The surface this antibody Fv covers is a mostly nonpolar patch where a short helical stretch lies beside β-strands, with an arginine and an asparagine adding some polar character. It belongs to an (S)-ureidoglycine aminohydrolase cupin domain-containing protein. All structures and binding outcomes here are computed predictions rather than measurements.

Target sequence: MKYLITLAMSIMLSNSIALAEDVVKPAEMSKSDIAGGIYLRPDMTRVTHPDGSNALDVTNFTSSDGKYETGMYASAASNIEINQPWGVDEFFYVVSGSITLTSDDGSVMVIEAGETATIPKEWTGKWDTEGYSKIWVIYTSE

Starting Fv: VH: QVQLVQSGAEVKKPGASVKVSCKAFGYTFTNSLIHWVRQAPGQGLEWVGWILLEVFIINYAQKFQGRVTMTRDTSISTAYMELSRLRSDDTAVYYCARDDGDSPDLGIWGQGTMVTVSS VL: DIQMTQSPSSVSASVGDRVTIACRASESLSDYLNWYQQRPGKAPQLLIYAVHYRGSGVPSRFSGSGSGTDFTLTINSLQPEDFATYYCQQSLNGLFTFGGGTKLEIK

Modelled complex:
């Protein structure tokens, strides 16, 4: 995952009458979102990897304290060296494509569509793919 | 100023396939989303699907699932739509279109490609 | 799939008239509703995006309004070049569905 997803928010609600209150609601990722529709949202961020390849990043939910986030991410074919710790604990589910993870001791793990993985915040290694889309959840401990 | 230029008109027989191209020009690199929309003579607009050129993600309208294939060649900034097992009711003008910024809209359109399916 | 219903299917009006065109969605769209203009023999052109905002170069006589499932395109002081077909279109979650269109004709 990228080093940081920061959302600075100014929420401007009508304060003229204090009778209304926002109901706290769950945040959905629908079948249409997961099929690729989420990447059409205006808040999608385009990313260029160090090797020149492109990716799309969409945050679906951020907790009130900012430590828990969910979203989706899609990447073109890329070969990325992770030379600094990942920085967050990340759970992800691969929707399409696959990801090859090589840890510093040379061990290899391939995560295919329909599978999950968890990347500890301390992890370094290699992240190789011919292209994928994932649903992700991150926890930022500080 | 992005422009979308499409391939020329096609006449096909029922059962054949047609492949329409859509080439992008301007300062936009391959990181764009291309829609395909068709319009039968005298009829309304019908969305066929879209392709994200930079990461090769595709979404088809359910009506076309199984008959449409969208591809691209990023080296020449070109998207393709292929429709197979053509029927006479596939006779239409086929447009490519893309968003023009930060909104999910169709702000930039190609000139259209007439595909006629007749025996 | 979200169904989009436009009304009327056609309307006759004179230069200078005010015209309204309605669009109803089968479910709430938030602000993912666009309007397009198509002149005869031409590709469609974006007119209004995100319910309210005029596309580039669109005259101020065009305005959009609505929320939820009910949306309206208004043309104030109709001009000769406005005789065209108008389409609404939802863009919620990457699914794109057009309304059936409204043909605006000279009376």
């Amino acid at each position: 995952m990228k080093y940081l997803i920061t959302l600075a928010m100014s929420i401007m609600l009508s304060n003229s009458i204090a009778l209304a209150e926002d109901v706290v609601k769950p945040a959905e990722m629908s079948k249409s979102d997961i099929a690729g529709g989420i990447y059409l949202r205006p808040d999608m961020t385009r990313v260029t990897h160090p090797d020149g390849s492109n990716a799309l990043d969409v945050t679906n939910f951020t907790s009130s304290d900012g430590k828990y986030e969910t979203g989706m991410y899609a990447s073109a074919a890329s070969n990325i060296e992770i030379n600094q710790p990942w920085g967050v604990d990340e759970f992800f589910y691969v929707v399409s494509g696959s990801i090859t993870l090589t840890s510093d001791d040379g061990s290899v793990m391939v995560i295919e569509a329909g599978e999950t993985a968890t990347i500890p915040k301390e992890w370094t290694g290699k992240w190789d793919t011919e292209g994928y889309s994932k649903i992700w959840v991150i926890y930022t401990s500080e | 100023q992005v422009q979308l230029v499409q391939s020329g008109a096609e006449v096909k027989k029922p059962g054949a396939s047609v492949k329409v191209s859509c080439k992008a020009f301007g300062y936009t690199f391959t990181n764009s989303l291309i829609h395909w929309v068709r319009q039968a003579p005298g009829q309304g607009l019908e969305w066929v699907g879209w392709i994200l050129l930079e990461v090769f993600i595709i979404n088809y309208a359910q009506k076309f699932q199984g008959r449409v294939t969208m591809t691209r060649d990023t080296s020449i900034s070109t998207a393709y739509m292929e429709l197979s097992r053509l029927r006479s009711d596939d006779t239409a003008v086929y447009y490519c279109a893309r968003d023009d910024g930060d909104s999910p809209d169709l702000g930039i359109w190609g000139q259209g490609t007439m595909v006629t399916v007749s025996s | 799939d979200i169904q989009m219903t436009q009304s009327p299917s056609s309307v006759s009006a004179s230069v200078g008239d005010r015209v309204t065109i309605a669009c109803r969605a089968s479910e709430s769209l938030s602000d993912y509703l666009n309007w397009y203009q198509q002149r005869p023999g031409k590709a469609p052109q974006l007119l209004i995006y995100a319910v309210h905002y005029r596309g580039s170069g669109v005259p101020s006589r065009f305005s959009g309004s609505g929320s939820g499932t009910d949306f309206t395109l208004t043309i104030n002081s109709l001009q000769p070049e406005d005789f065209a077909t108008y389409y609404c279109q939802q863009s919620l979650n990457g699914l794109f569905t057009f309304g059936g269109g409204t043909k605006l004709e000279i009376k």

HC and LC mark the binder's heavy and light chains, and numbering runs sequentially along each chain instead of following an antibody scheme.

In the starting model, CDR-H2 supplies most of the interface. HC Trp50 lies on the target's helical Gly36 and Leu40, HC Leu52 on target Leu56, and HC Ile57 on target Tyr39 and Ala74. HC Val55 sits among the target's strand residues Ala55, Leu56, Ala74 and Ser75, while HC Glu54 forms a salt bridge with target Arg46 and rests against target Asn54. From other loops, HC Leu33 meets target Leu40, LC Leu95 meets target Ser32, and LC Asn93 makes a backbone hydrogen bond to that serine. Each trial is built on and compared with the best design so far, called the template.

Trial 1 combines HC p.Leu52Tyr + p.Glu54Ile + p.Asp102Val with LC p.Leu95Asn, and predicted binding is weaker. The variant has no reliable pose, so only the old contacts offer clues. Isoleucine cannot replace the charge paired with target Arg46, tyrosine needs more room than leucine beside target Leu56, and asparagine makes a nonpolar CDR-L3 contact polar. HC Asp102, in CDR-H3, has no stable contact to lose. The effects cannot be separated, and the starting design remains the template.

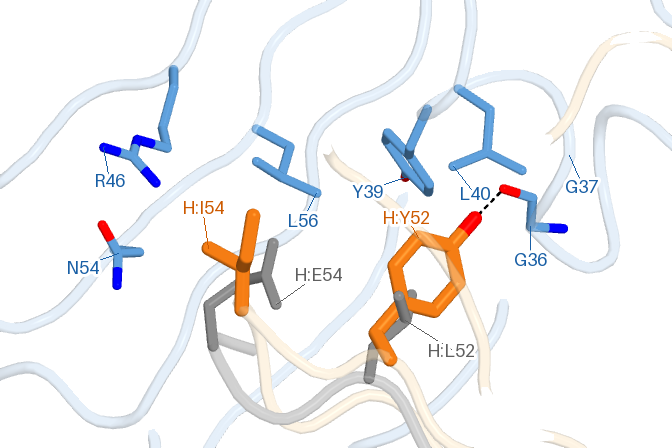
HC p.Leu52Tyr + p.Glu54Ile, with old side chains in gray, new ones in orange, and target residues including Arg46, Asn54 and Leu56 in blue. Only one of the repeated predictions is pictured each time, with dashes for its possible hydrogen bonds; the text goes by what most predictions agree on, which may be fewer bonds.

Trial 2, HC p.Ile58Thr, is predicted to bind better. This CDR-H2 position only grazes target Ala35 with either side chain, and the hydrogen bond from LC Asn93 to target Ser32 disappears, so the contacts do not explain the gain. Possibly a smaller, more polar residue suits the rim of the interface. HC Thr58 joins the template.

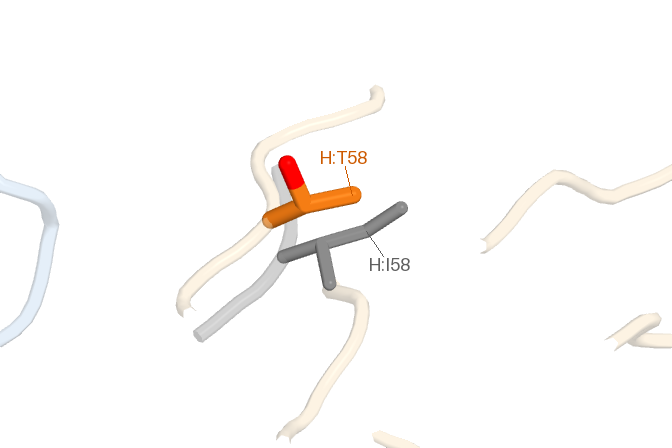
HC p.Ile58Thr, with no target residue near enough to be drawn.

With HC p.Trp50Gln + p.Glu54His in trial 3, predicted binding is much weaker. No dependable pose emerges, but both mutations alter established CDR-H2 contacts. Glutamine lacks the broad ring that covers target Gly36 and Leu40, and histidine offers no negative charge to target Arg46. Either loss could account for the drop, and neither mutation is kept.

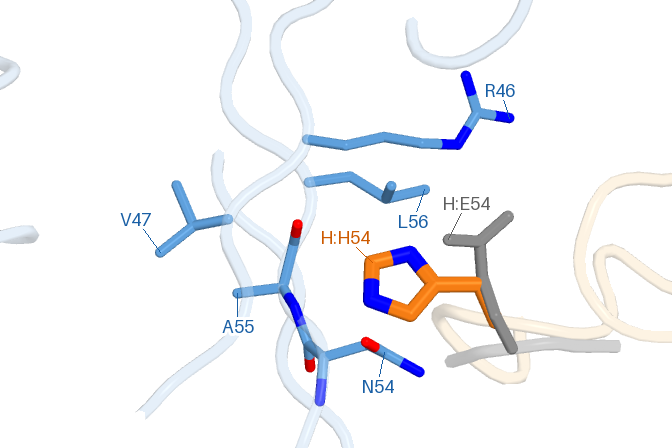
HC p.Glu54His, laid onto the template's pose, near target Arg46, Asn54 and Leu56.

Trial 4 makes HC p.Leu33Val + p.Glu54Gln + p.Val55Leu + p.Ile57Met, and the variant is predicted to bind far worse. Its placement on the target is uncertain. Each swap looks conservative, yet valine shortens the reach from CDR-H1 to target Leu40, and glutamine neutralizes the partner of target Arg46. Leucine and methionine reshape the CDR-H2 surface facing target Ala74. Keeping side chains broadly similar is apparently not enough here, and the template stands.

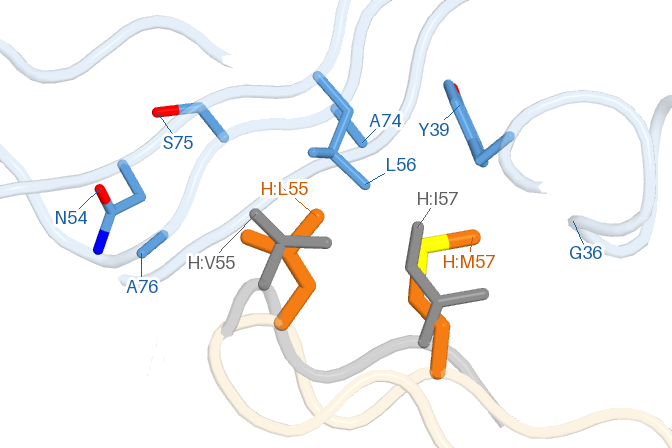
HC p.Val55Leu + p.Ile57Met, with target residues including Tyr39, Leu56, Ala74 and Ser75.

In trial 5, HC p.Gly101Met + p.Leu106Met and LC p.Leu29Ile + p.Asn93Gly make predicted binding stronger. In CDR-H3, HC Gly101 has no lasting contact, whereas methionine brushes target Tyr39, Leu40, Met44 and Arg46. A flexible, nonpolar side chain plausibly suits that largely hydrophobic area. In CDR-L3, LC Asn93 only skims target Ser30, Ser32, Asp33 and Gly37, while glycine restores the backbone hydrogen bond to Ser32, perhaps through its greater conformational freedom. HC position 106 and LC position 29 make no stable contact before or after. No single mutation can take the credit, and all four enter the template.

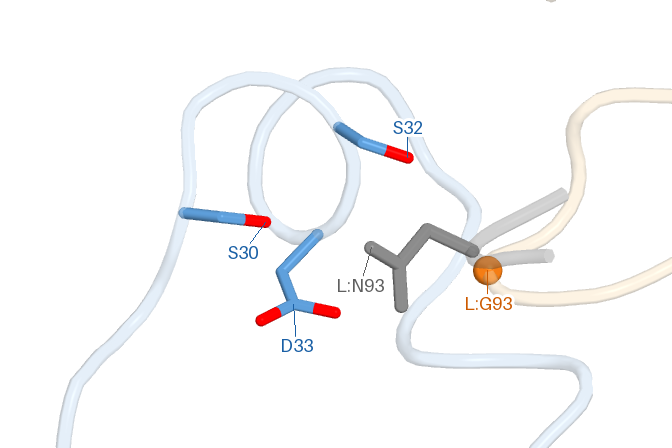
LC p.Asn93Gly beside target Ser30, Ser32 and Asp33.

Trial 6 pairs HC p.Leu52Asp + p.Ile57Leu with LC p.Gly94Glu + p.Leu95Phe, giving much weaker predicted binding. Without a trustworthy pose, the new contacts are unknown. Aspartate brings a charge to a position resting on target Leu56, and glutamate brings another close to target Gly37 and Leu40. Burying a carboxylate without a partner is usually costly because it must shed its water. The other mutations change the shapes facing target Ala74 and Ser32 and may contribute too. The set is discarded.

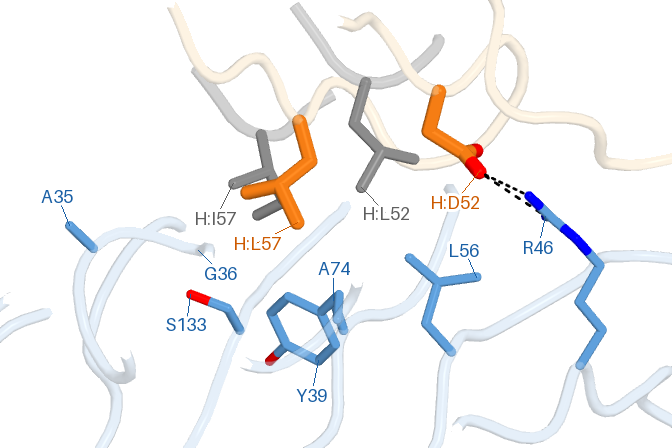
HC p.Leu52Asp + p.Ile57Leu, with target residues including Tyr39, Arg46, Leu56 and Ala74.

HC p.Trp50Gln + p.Ile57Asn, in trial 7, is predicted to bind far worse. Polar amides replace the hydrophobic side chains lying on target Gly36, Leu40 and Ala74, and the complex no longer settles into a credible arrangement. Those target residues have no side-chain groups for hydrogen bonding, so the amides probably gain little in return for the lost packing. The template is unchanged.

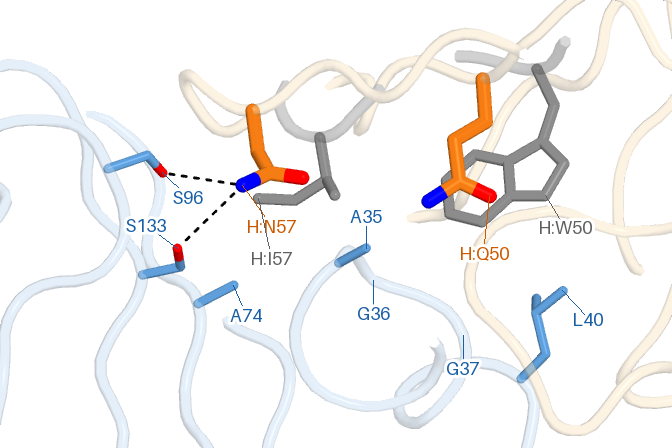
HC p.Trp50Gln + p.Ile57Asn, with target residues including Gly36, Leu40 and Ala74.

Trial 8 introduces LC p.Asp31Asn, which leaves predicted binding about the same. Neither residue at this CDR-L1 position holds a contact with the target, which fits the indifference to losing the charge. The template keeps its aspartate.

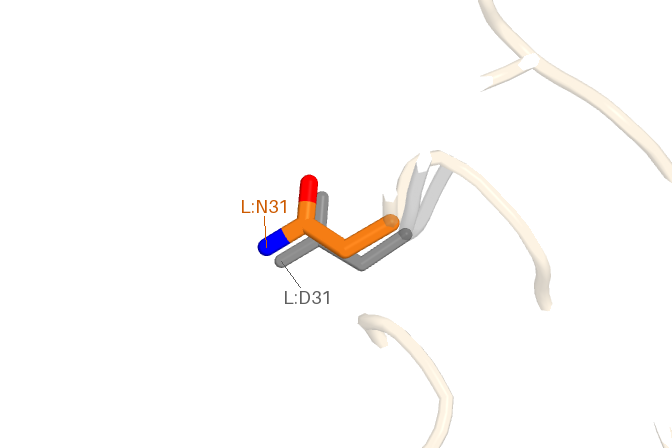
LC p.Asp31Asn, with no target residue within drawing range.

For trial 9, HC p.Trp50Thr + p.Glu54Met, predicted binding is far weaker. Threonine still reaches target Leu40 but leaves Gly36, and methionine lies along target Arg46 and Asn54 without a salt bridge. New contacts appear elsewhere: HC Leu52 with target Leu40, HC Val55 with target Ala76, and LC Tyr32 with target Pro42. They seem not to make up for the missing ring and charge, a reminder that added contacts need not mean a better interface. Both mutations are dropped.

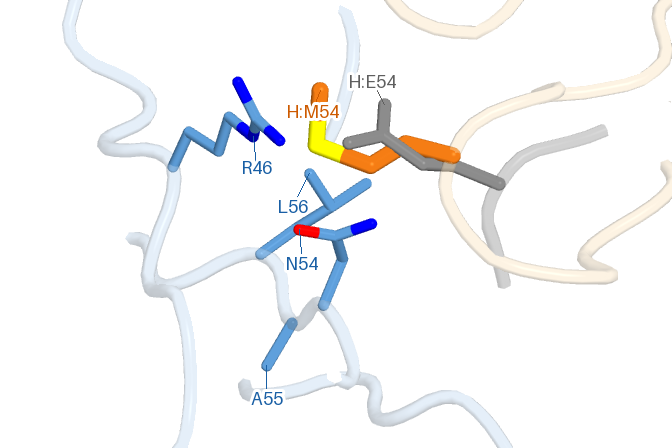
HC p.Glu54Met beside target Arg46, Asn54, Ala55 and Leu56.

Trial 10 joins HC p.Leu33Tyr to LC p.Gly94Asp and is predicted to bind much worse. In the template, HC Leu33 presses against target Leu40, and LC Gly94 lightly touches target Gly37 and Leu40. The variant cannot be placed with confidence, but tyrosine may crowd the helix, while aspartate adds bulk and charge next to a nonpolar surface. Neither is carried forward.

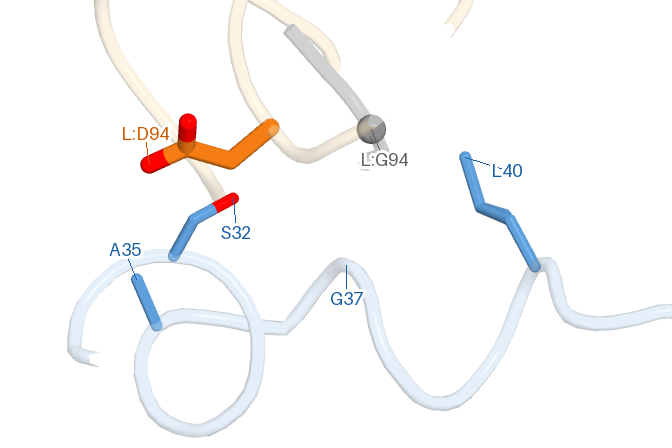
LC p.Gly94Asp, laid onto the template's pose, near target Ser32, Ala35, Gly37 and Leu40.

The lone mutation in trial 11, HC p.Val55Thr, makes predicted binding far weaker. The template's valine nestles against target Leu56, Ala74 and Ser75, and with threonine there is no convincing pose. The two side chains are nearly the same shape, differing by a hydroxyl in place of a methyl. The likely cost is therefore a polar group at a site that suits hydrocarbon. Valine stays.

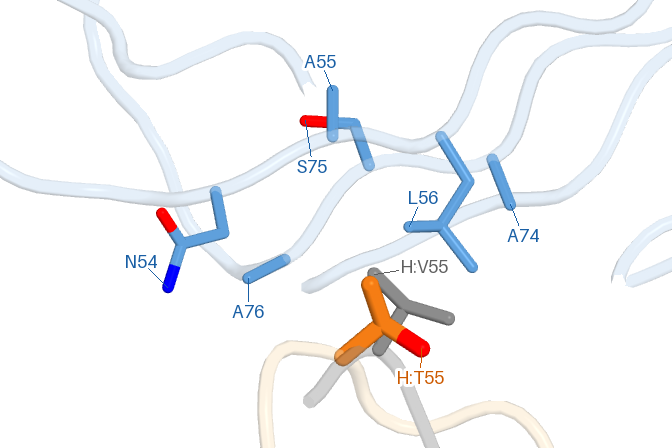
HC p.Val55Thr, with target residues including Leu56, Ala74 and Ser75.

Trial 12 brings HC p.Pro104Leu together with LC p.Ser91Thr, and the result is predicted to bind better. The CDR-H3 proline has no consistent contact, whereas leucine lies against target Leu40, which HC Leu33 and Trp50 already meet. LC position 91, in CDR-L3, holds no contact with either side chain. Fuller burial of target Leu40 is a reasonable explanation, though the mutations are not tested separately and either could affect loop shape. Both pass into the template.

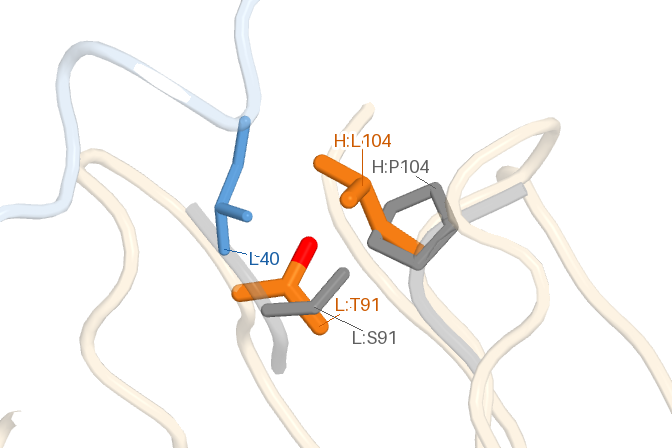
HC p.Pro104Leu and LC p.Ser91Thr, with target Leu40.

After HC p.Trp50Ser in trial 13, predicted binding is much weaker. Tryptophan spans target Gly36 and Leu40, while serine keeps no stable contact at all. Glycine leaves the helix backbone exposed, and a flat ring is probably a good cover for it. This trial isolates the tryptophan's importance and agrees with the earlier combinations containing glutamine or threonine here. The template retains HC Trp50.

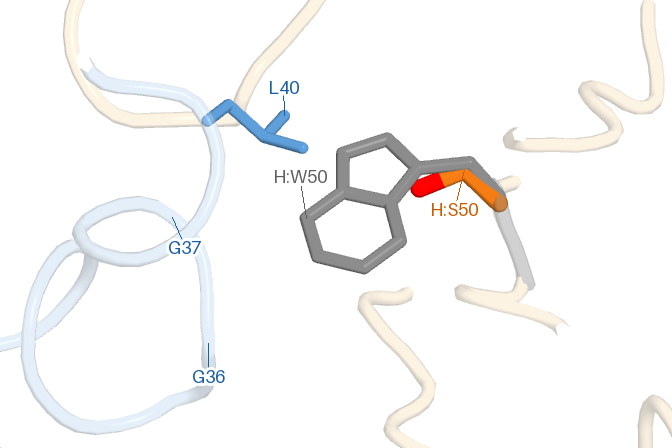
HC p.Trp50Ser facing target Gly36, Gly37 and Leu40.

Trial 14, HC p.Leu52Asp + p.Thr58Val, is predicted to bind far worse. Aspartate only grazes target Leu56, where leucine sits snugly. Valine remains peripheral, brushing target Gly36 as well as Ala35. Nearby, HC Glu54 gains a hydrogen bond and packing with target Asn54 but loses its packing against Arg46, and HC Ile57 comes away from target Ala74. A charge beside target Leu56 may unsettle CDR-H2, although giving up the threonine favored in trial 2 could also matter. Neither mutation is adopted.

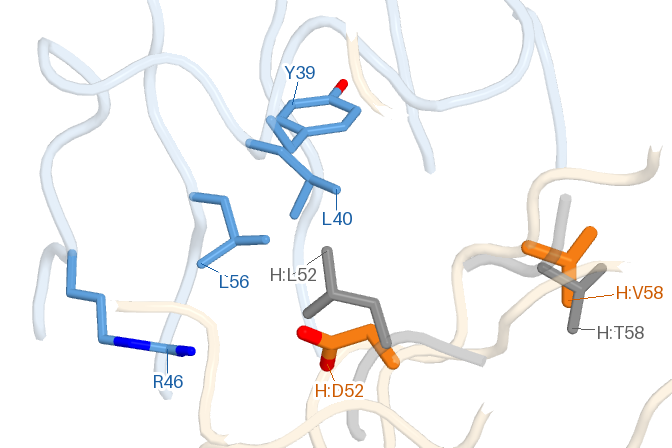
HC p.Leu52Asp + p.Thr58Val, with target Tyr39, Leu40, Arg46 and Leu56.

The best design overall is the template from trial 12, carrying HC p.Ile58Thr + p.Gly101Met + p.Pro104Leu + p.Leu106Met and LC p.Leu29Ile + p.Ser91Thr + p.Asn93Gly. It is predicted to bind far better than the start, with moderate confidence in the modelled interface.

Final Fv: VH: QVQLVQSGAEVKKPGASVKVSCKAFGYTFTNSLIHWVRQAPGQGLEWVGWILLEVFITNYAQKFQGRVTMTRDTSISTAYMELSRLRSDDTAVYYCARDDMDSLDMGIWGQGTMVTVSS VL: DIQMTQSPSSVSASVGDRVTIACRASESISDYLNWYQQRPGKAPQLLIYAVHYRGSGVPSRFSGSGSGTDFTLTINSLQPEDFATYYCQQTLGGLFTFGGGTKLEIK

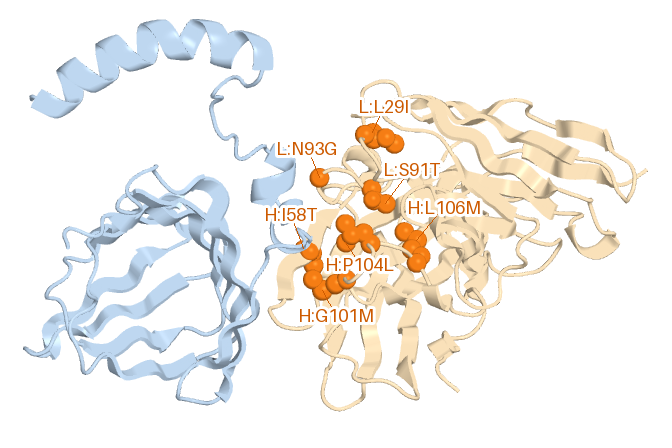
The whole final complex, with the target in pale blue, the binder in pale orange, and side chains that differ from the start as orange spheres.

Against this target, the predictions favor a close-fitting hydrophobic surface with an acidic partner for target Arg46. On the helix, that means a broad aromatic at HC Trp50 over target Gly36 and Leu40, with HC Leu33, HC Leu104 and LC Phe96 also enclosing Leu40, and LC Leu95 against target Ser32. On the strands, it means aliphatic side chains at HC Leu52, Val55 and Ile57 across target Leu56 and Ala74, with HC Glu54 supplying the salt bridge. Single mutations support HC Trp50, HC Val55 and, at the rim, HC Thr58. The case for the others, including HC Met101 and LC Gly93, rests on contacts and combined mutations.

The predictions disfavor shrinking the tryptophan or making the valine polar and, less directly, removing the charge at HC Glu54 or placing acids beside target Leu40 and Leu56. They favor preserving the established core contacts and varying positions that touch the target lightly or not at all.